# Minibinder design review: the Edhazardia aedis Plus3 domain-containing protein

The target is the Plus3 domain-containing protein from Edhazardia aedis.

Target sequence: MNNENINLKIMRPSLKNTNKRITFTEYRDFVPLRDFILKNICKPFFDHIKGTYVKVCFYNGYAICKIVDIFYDEDYKYEYNKQLFLTDIYLKVQHGIDILKIPVNIISNSKITEEEFARLKINENYEAMKNHIERIRKLFNRDVTKEEMKIYENEKKKSVYGLQKKVTIYTKDCGSKYLKMKKIGIISRPIICMKFISI

Starting binder sequence: GRRRRFLRIIRNEIRQFIAPSYGPRPMDEEDRRRLQSSLRHAAREAGRIMRTSPPSSPEYRRAKRDAAALAILEREVERSQ

Predicted structure:
């Protein structure tokens, strides 16, 4: 067996990757912070966020994960701009070969560090990541029309037997009242997002 | 209801995820606070399931294991100031 091809293959993997390298500054710019996610989670076209990388805070440290899906489950609260909101939207994120399910609360608002970047195994094409983040920033800079919001709310109501319940506005300190009202059927699914009023 | 439980979702993310070992790194205070809040919420839901499920049920047994794991994770996050 001729070993010359072994040396060429070993010595050339980095040459094959030369056009695919993303710099730290570029990559950091392609990873939006928690506030970008929270600002846009209530929009009907939020599902376009799939393919975006985010920094996630787990109990044993940070990880950079790719959003691969959106799904709906039990309501939970999140804080944005010192106001409490309610959502049923969760993310499936990919970290290596693992798919993890997270609420949006644990996405970090801190930028990635050079150390975190140095440990990444970046398989993504620079142009693909750049085009993706530019597309979603442009999309989410748009206001939602009244027609789009009406259609979205109507479709969410139909997904739960067509039942309709008035959504009660809560203050930051009224979380237990909301949970009680939900248990007795005053608030039903689907609940997209509610603004809480401070007491 | 066929509602998916927040506890299953946060439990899987917390229990299955291991960050790369890069040495001690202080967690941002706001990130830690939000993680603690999420873990506490999951622990409350595990407790609710235990109170509302028969002790012999699969739901009770899962919630009991989850409550124990969540208590450990809460303690670890508190220590990581």
């Amino acid at each position: 067996m001729n070993n010359e091809n072994i040396n060429l293959k070993i010595m050339r993997p980095s040459l094959k990757n030369t056009n695919k390298r993303i710099t730290f500054t570029e990559y950091r710019d392609f990873v939006p912070l928690r506030d970008f996610i929270l600002k846009n989670i209530c929009k009907p076209f939020f599902d376009h966020i799939k393919g975006t990388y985010v920094k996630v805070c787990f109990y044993n440290g940070y990880a950079i994960c790719k959003i691969v899906d959106i799904f709906y489950d039990e309501d939970y609260k999140y804080e944005y701009n010192k106001q409490l909101f309610l959502t049923d939207i969760y993310l499936k994120v990919q970290h290596g070969i693992d798919i993890l399910k997270i609420p949006v609360n644990i996405i970090s608002n801190s930028k990635i560090t050079e150390e975190e970047f140095a440990r990444l195994k970046i398989n993504e094409n620079y142009e693909a990541m750049k085009n993706h983040i530019e597309r979603i920033r442009k999309l989410f800079n748009r206001d939602v029309t009244k027609e789009e919001m009406k259609i979205y709310e109507n479709e969410k109501k139909k997904s739960v037997y067509g039942l309709q319940k008035k959504v009660t506005i809560y203050t930051k300190d009224c979380g237990s009242k909301y949970l009680k009202m939900k248990k007795i059927g005053i608030i039903s699914r689907p609940i997209i997002c509610m603004k809480f009023i401070s007491i | 209801g066929r509602r998916r439980r927040f506890l299953r979702i946060i439990r899987n993310e917390i229990r299955q995820f291991i960050a790369p070992s890069y040495g001690p790194r202080p967690m941002d205070e706001e990130d830690r606070r939000r993680l603690q809040s999420s873990l506490r919420h999951a622990a409350r839901e595990a407790g609710r399931i235990m109170r509302t499920s028969p002790p012999s049920s699969p739901e009770y047994r899962r919630a009991k294991r989850d409550a124990a794991a969540l208590a450990i994770l809460e303690r670890e996050v508190e220590r990581s100031q």

Every structure here is a prediction, and each effect on binding comes from a computed interface score rather than an experiment.

## The helices and their contacts around target Y59, E79 and N105

Step 1 applies A19M/D28N/L35I to the starting binder and is inferior by the score. In helix 2, binder L35 rests against target C57, Y59 and I106, whereas I35 only grazes them. In the binder's loop, M19 loses a backbone hydrogen bond to target N60, although N28 gains bonds to target Y62. The pose shifts. Isoleucine branches closer to the backbone than leucine and may fit this hydrophobic patch less well, but its effect is not isolated.

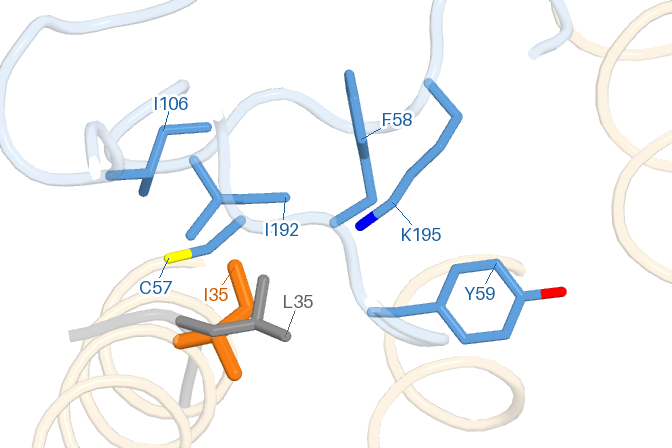
Binder L35I beside target C57, F58, Y59 and I106, with the old side chain gray, the new one orange and target residues blue. The close-ups each come from a single predicted structure, whose polar contacts are dashed; the text counts only contacts that most of the models share.

Step 2, R5K/F17I/R33Y, is also inferior to the start, which remains the running best. The neutral binder Y33 cannot keep the salt bridge that R33 makes from helix 2 to target E79. In helix 1, binder I17 loses the light contact of F17 with target F58, Y59 and N60, while binder K5 picks up target D73. The losses plausibly outweigh the new packing.

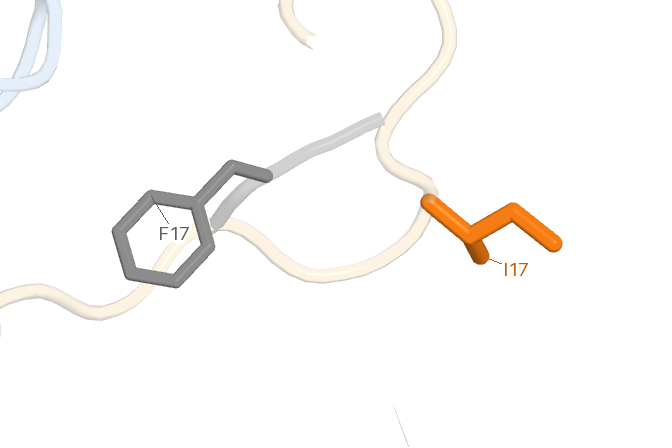
Binder F17I, with the old binder laid onto the new pose and no target residue near enough to draw.

Step 3 brings R34Q/L73I/E76L, which is superior by the score and becomes the running best. Binder R34, in helix 2, sits close to the target's own R34, putting two positive charges together. Glutamine removes that repulsion, keeps the packing and the hydrogen bond to the backbone of target E79, and adds hydrogen bonds to target N105. In helix 3, binder L76 lies against target Y59 where glutamate has no stable contact, and binder I73 meets that tyrosine as L73 does. Both the charge relief and the added hydrophobic contact may contribute.

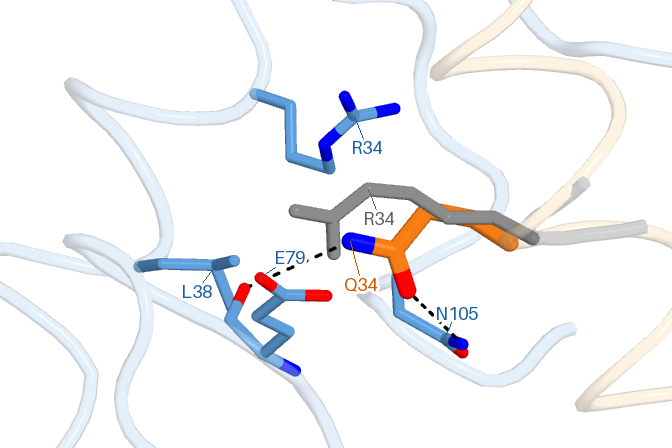
Binder R34Q among target R34, L38, E79 and N105.

## The loop and helix 2 around target N60, Y62 and R34

In step 4, S21D/Y22A/E45Y is about level by the score and is not carried forward. In the loop, binder D21 gives up the serine's hydrogen bonds to target N60. Binder A22 touches target N60 and G61 in place of the tyrosine's broad contact with target Y62, A63, E116 and R119. Gains elsewhere may compensate: binder Y45 removes a negative charge beside target E74, and binder R48 forms a salt bridge with that glutamate.

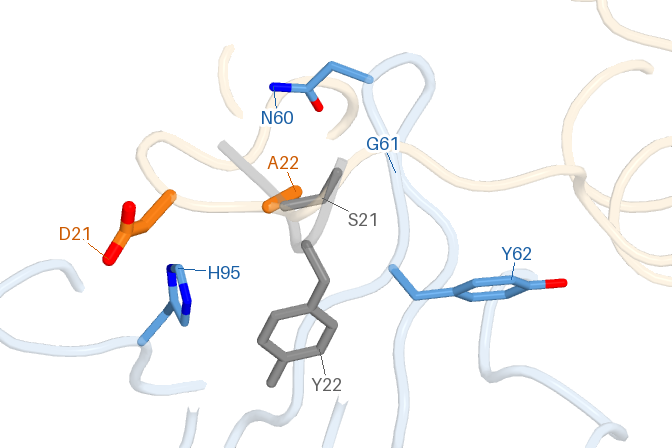
Binder Y22A and S21D near target N60, G61, Y62 and H95, with the old binder laid onto the new pose.

Step 5, Y22W/P24D/D31G, is far inferior by the score. No reliable pose emerges, so only the old contacts offer clues. Binder D31, in helix 2, forms a salt bridge with target R34 and hydrogen bonds to target Y62, S108 and the backbone of N109. Glycine has no side chain for these and tends to weaken helices. It is a likely cause, though the two loop swaps may share the blame.

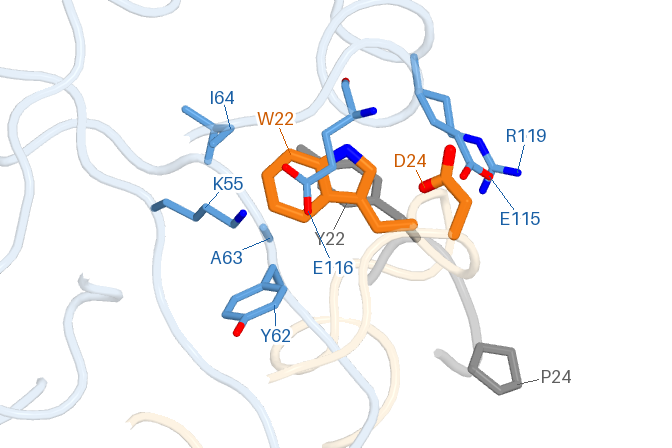
Binder Y22W and P24D near target Y62, A63, I64, E116 and R119, with the variant laid onto the earlier design's pose.

With Q16A/S21N/H41S, step 6 is inferior to the running best. Binder N21 loses the serine's hold on target N60, G61 and Y62, and binder S41 loses the histidine's contacts with target D75 and Y76. In helix 1, binder A16 only brushes target K101 and its neighbors, where Q16 rests against that lysine. The pose shifts, perhaps because contact thins at all three sites.

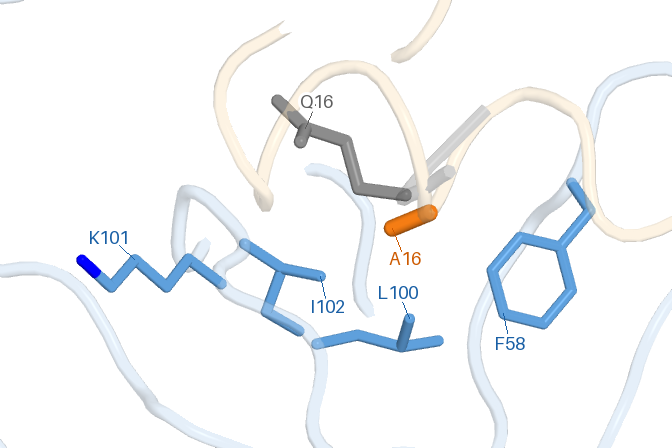
Binder Q16A beside target F58, L100, K101 and I102.

Step 7 combines F17I/D31W/E45R and is far inferior by the score. The binder cannot be placed with confidence. Binder R45 might be expected to suit the acidic target E74, but W31 puts a bulky ring where aspartate makes a close polar network. Binder F17, whose backbone bonds to that of target Y59, changes too, so the tryptophan is only the leading suspect.

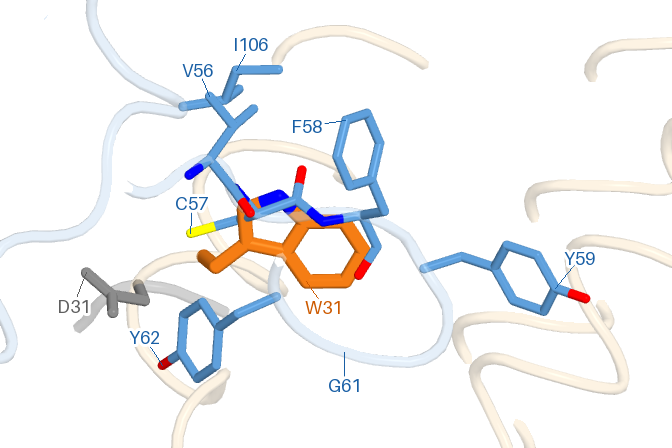
Binder D31W near target C57, F58, Y59, Y62 and I106, with the variant laid onto the earlier design's pose.

F17L/D28G/Q34M, in step 8, is likewise far inferior. Binder L17 and G28 keep their backbone hydrogen bonds to target Y59 and Y62, respectively. Binder M34 retains its packing and adds target Y80, but lacks the amide that bonds to target N105 and the E79 backbone. The pose shifts. Those missing bonds may explain the drop, possibly together with a loop loosened by glycine.

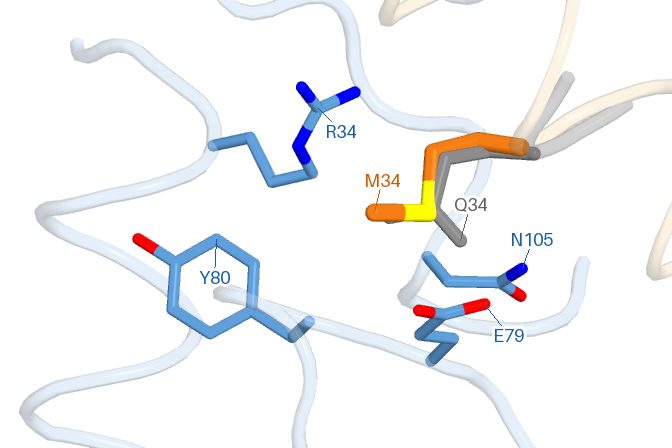
Binder Q34M among target R34, E79, Y80 and N105.

## The loop and helix 1 near target H95 and E116

Step 9 makes the loop swaps A19F/Y22L/R25Y, and the result is inferior by the score. Binder F19 contacts target D98 and L100 instead of F58. Binder L22 stays near the tyrosine's site but cannot make its hydrogen bond to the backbone of target I64. Binder Y25 loses the arginine's salt bridge to target E116 and finds no lasting partner. The added hydrophobic contacts apparently do not repay these polar losses.

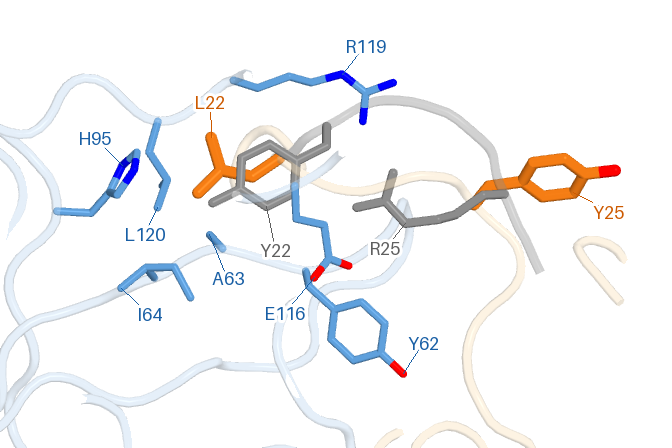
Binder Y22L and R25Y near target Y62, A63, I64, E116, R119 and L120.

Step 10, Q16A/R25Q/E30D, is far superior by the score, and all three swaps join the running best. Binder Q25 trades the salt bridge with target E116 for a hydrogen bond, lies against target Y62, and bonds backbone to backbone with target N60. Binder D30 keeps the salt bridge to target R34 with a shorter side chain, while binder A16 again makes only glancing contact. A better-seated loop is the most visible explanation, although no variant tests R25Q alone.

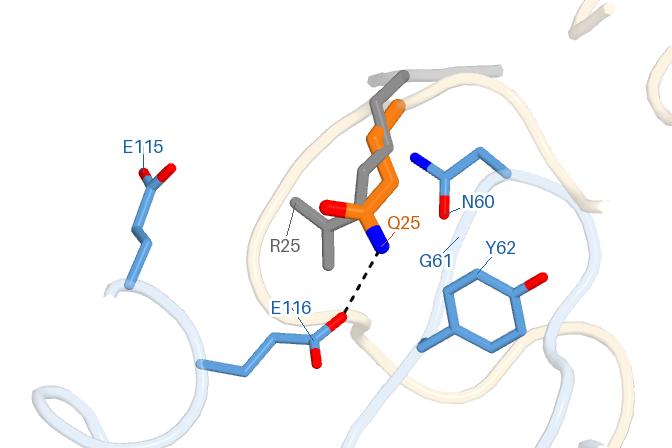
Binder R25Q beside target N60, G61, Y62, E115 and E116.

In step 11, A16H/F17Y/S21N is far inferior to the new running best. Binder Y17 reaches target F58, H95 and L100, but loses the backbone bond to target Y59. Binder H16 finds no stable partner, and binder N21 drops the bond to target N60. The pose shifts, and binder Y22 loses its backbone pairing with target Y62, suggesting that the loop is unseated.

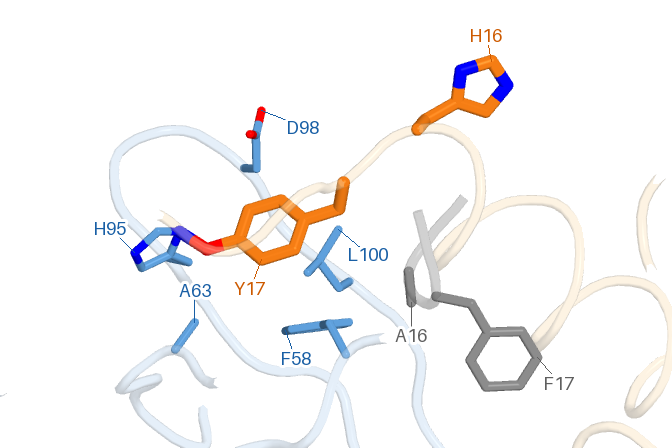
Binder F17Y and A16H near target F58, A63, H95, D98 and L100, with the old binder laid onto the new pose.

## Helix 2 against target C57, N105 and S108

Step 12 introduces I9L/D28E/D31E, which proves far inferior by the score. Binder E31 keeps most of the aspartate's network, but loses the hydrogen bond to target S110 and the packing against target Y62. Binder E28 retains its backbone bond. In helix 1, binder L9 loses contact with target D73, E74 and Y90, and in the loop binder Q25 no longer pairs with target N60. Every charge is preserved, so side-chain length and shape probably matter.

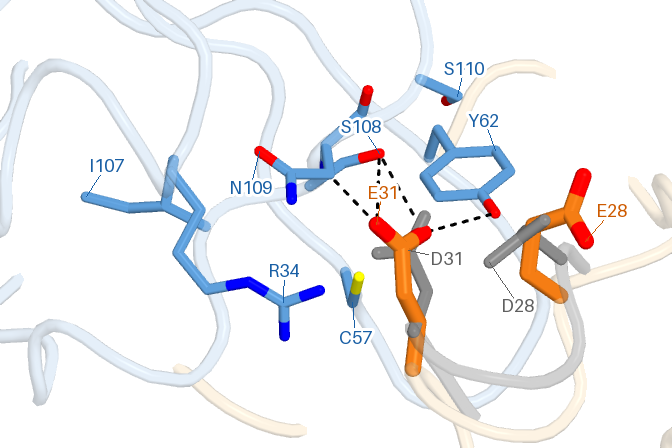
Binder D31E and D28E among target R34, C57, Y62, S108, N109 and S110.

Step 13, D31E/Q34L/L76K, is also far inferior, and it yields no trustworthy pose. Binder L34 lacks the amide that bonds to target N105, and binder K76 puts a charge where leucine meets target Y59. Since D31E still allows a pose in step 12, these two swaps may add damage of their own.

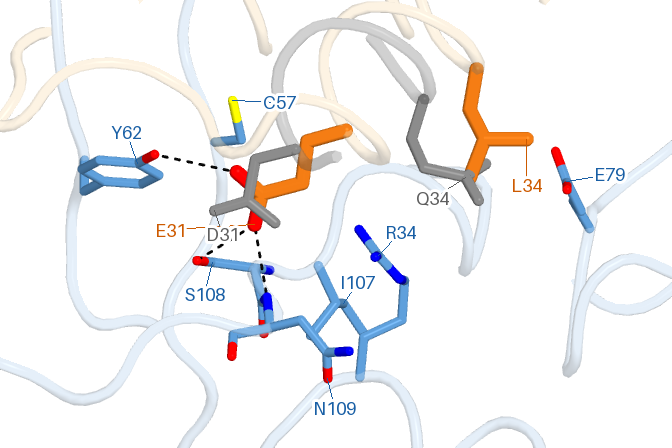
Binder D31E and Q34L with target R34, C57, Y62, E79 and S108.

D31V/L35Q/S38A makes step 14 far inferior by the score. Binder V31 touches target C57 and I106 but makes none of the aspartate's polar bonds, and binder A38 loses the serine's hydrogen bond to target N105. Binder Q35 does bond to the backbone of target C57 and Y59, but in a different pose. Helix 2 seems to rely on its polar side chains for positioning.

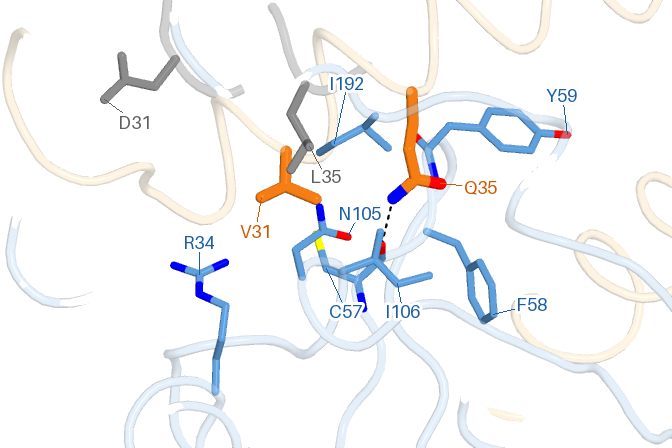
Binder D31V and L35Q near target R34, C57, Y59, N105 and I106, with the old binder laid onto the new pose.

## The loop across target H95, N60 and R119

In step 15, N12V/P20N/D30Q comes out far inferior to the running best. Neutral binder Q30 forfeits the salt bridge to target R34, and binder V12 leaves target K101. Binder N20 still bonds to target H95, but nearby binder F17, A19 and S21 each lose a contact. Both the missing charge and the loss of proline's stiffness are plausible causes.

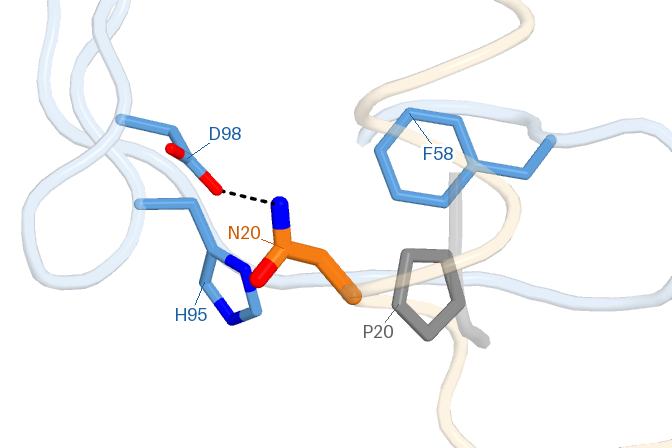
Binder P20N beside target F58, H95 and D98.

Step 16, S21D/Y22A/S38A, is far inferior by the score. Binder D21 loses the bond to target N60, binder A22 gives up the tyrosine's contacts from target Y62 to L120, and binder A38 cannot bond to target N105. The same loop pair is tolerated alongside E45Y in step 4. The difference may lie in S38A, in the absence of compensation near target E74, or in the loss of the backbone bond between binder Q25 and target N60, which the earlier running best lacks.

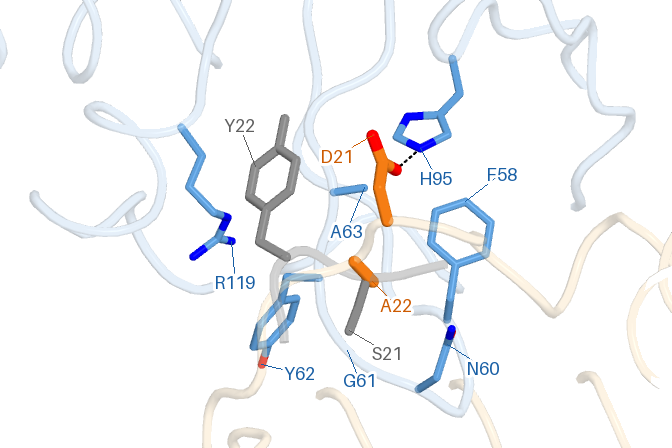
Binder Y22A and S21D near target N60, G61, Y62, A63, H95 and R119.

Step 17 applies Y22Q/Q25L/L35M and is far inferior as well. Binder Q22 keeps its backbone bonds but loses contact with target I64 and E116, while binder L25 retains none of the glutamine's contacts. Binder M35 sits more closely against target C57, F58 and Y59, apparently without offsetting the loop's losses.

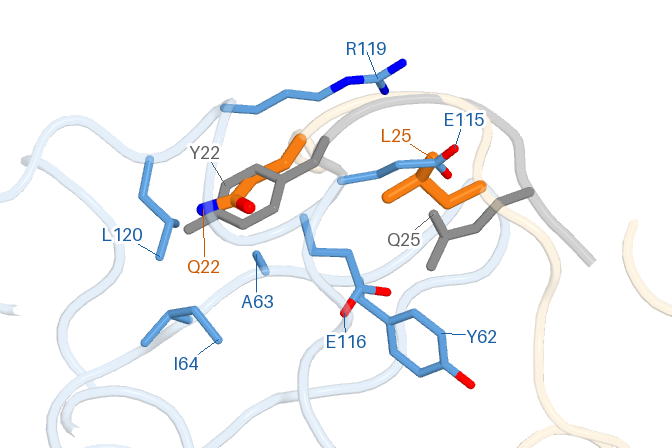
Binder Y22Q and Q25L near target Y62, I64, E116, R119 and L120, with the old binder laid onto the new pose.

## The whole interface

The overall best is the design from step 10, carrying Q16A/R25Q/E30D/R34Q/L73I/E76L. It is far superior to the start by the score, and its interface is predicted with confidence.

Final binder sequence: GRRRRFLRIIRNEIRAFIAPSYGPQPMDEDDRRQLQSSLRHAAREAGRIMRTSPPSSPEYRRAKRDAAALAIIERLVERSQ

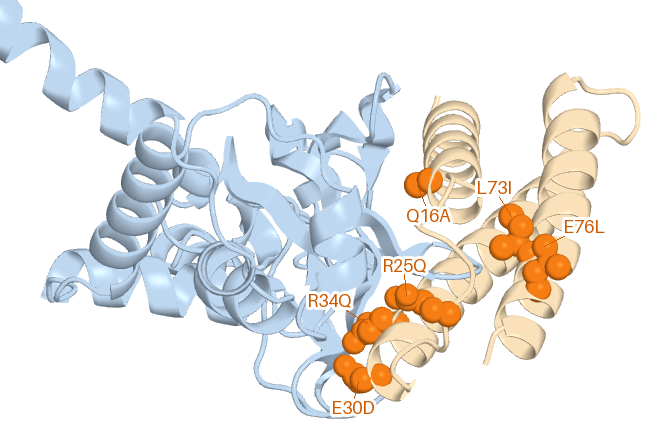
The whole final complex, with the target pale blue, the binder pale orange and side chains that differ from the start as orange spheres.

Because swaps always come in groups, preferences at single positions are inferences. In helix 2, the predictions favor a precisely fitted polar face: binder D30 and D31 toward target R34, and binder Q34 and S38 toward target N105. Binder D31 also bonds to target Y62, S108, N109 and S110, and every variant that replaces it is far inferior, even with glutamate. At binder position 34, designs with a neutral amide fare better than those with a positive or hydrophobic side chain.

In the loop, the predictions favor backbone pairing with target N60 and Y62, supported by the binder's rigid P20, small polar S21, aromatic Y22 and neutral, hydrogen-bonding Q25. Step 4 suggests that losses at binder positions 21 and 22 can sometimes be offset. On the flanking helices, they favor hydrophobic side chains: binder I9 against target Y90, binder F17 against target I106, and binder L76 and V77 against target Y59.

The predictions argue against placing a positive charge beside target R34, resizing binder D31, or trading well-placed hydrogen bonds and salt bridges for hydrophobic bulk.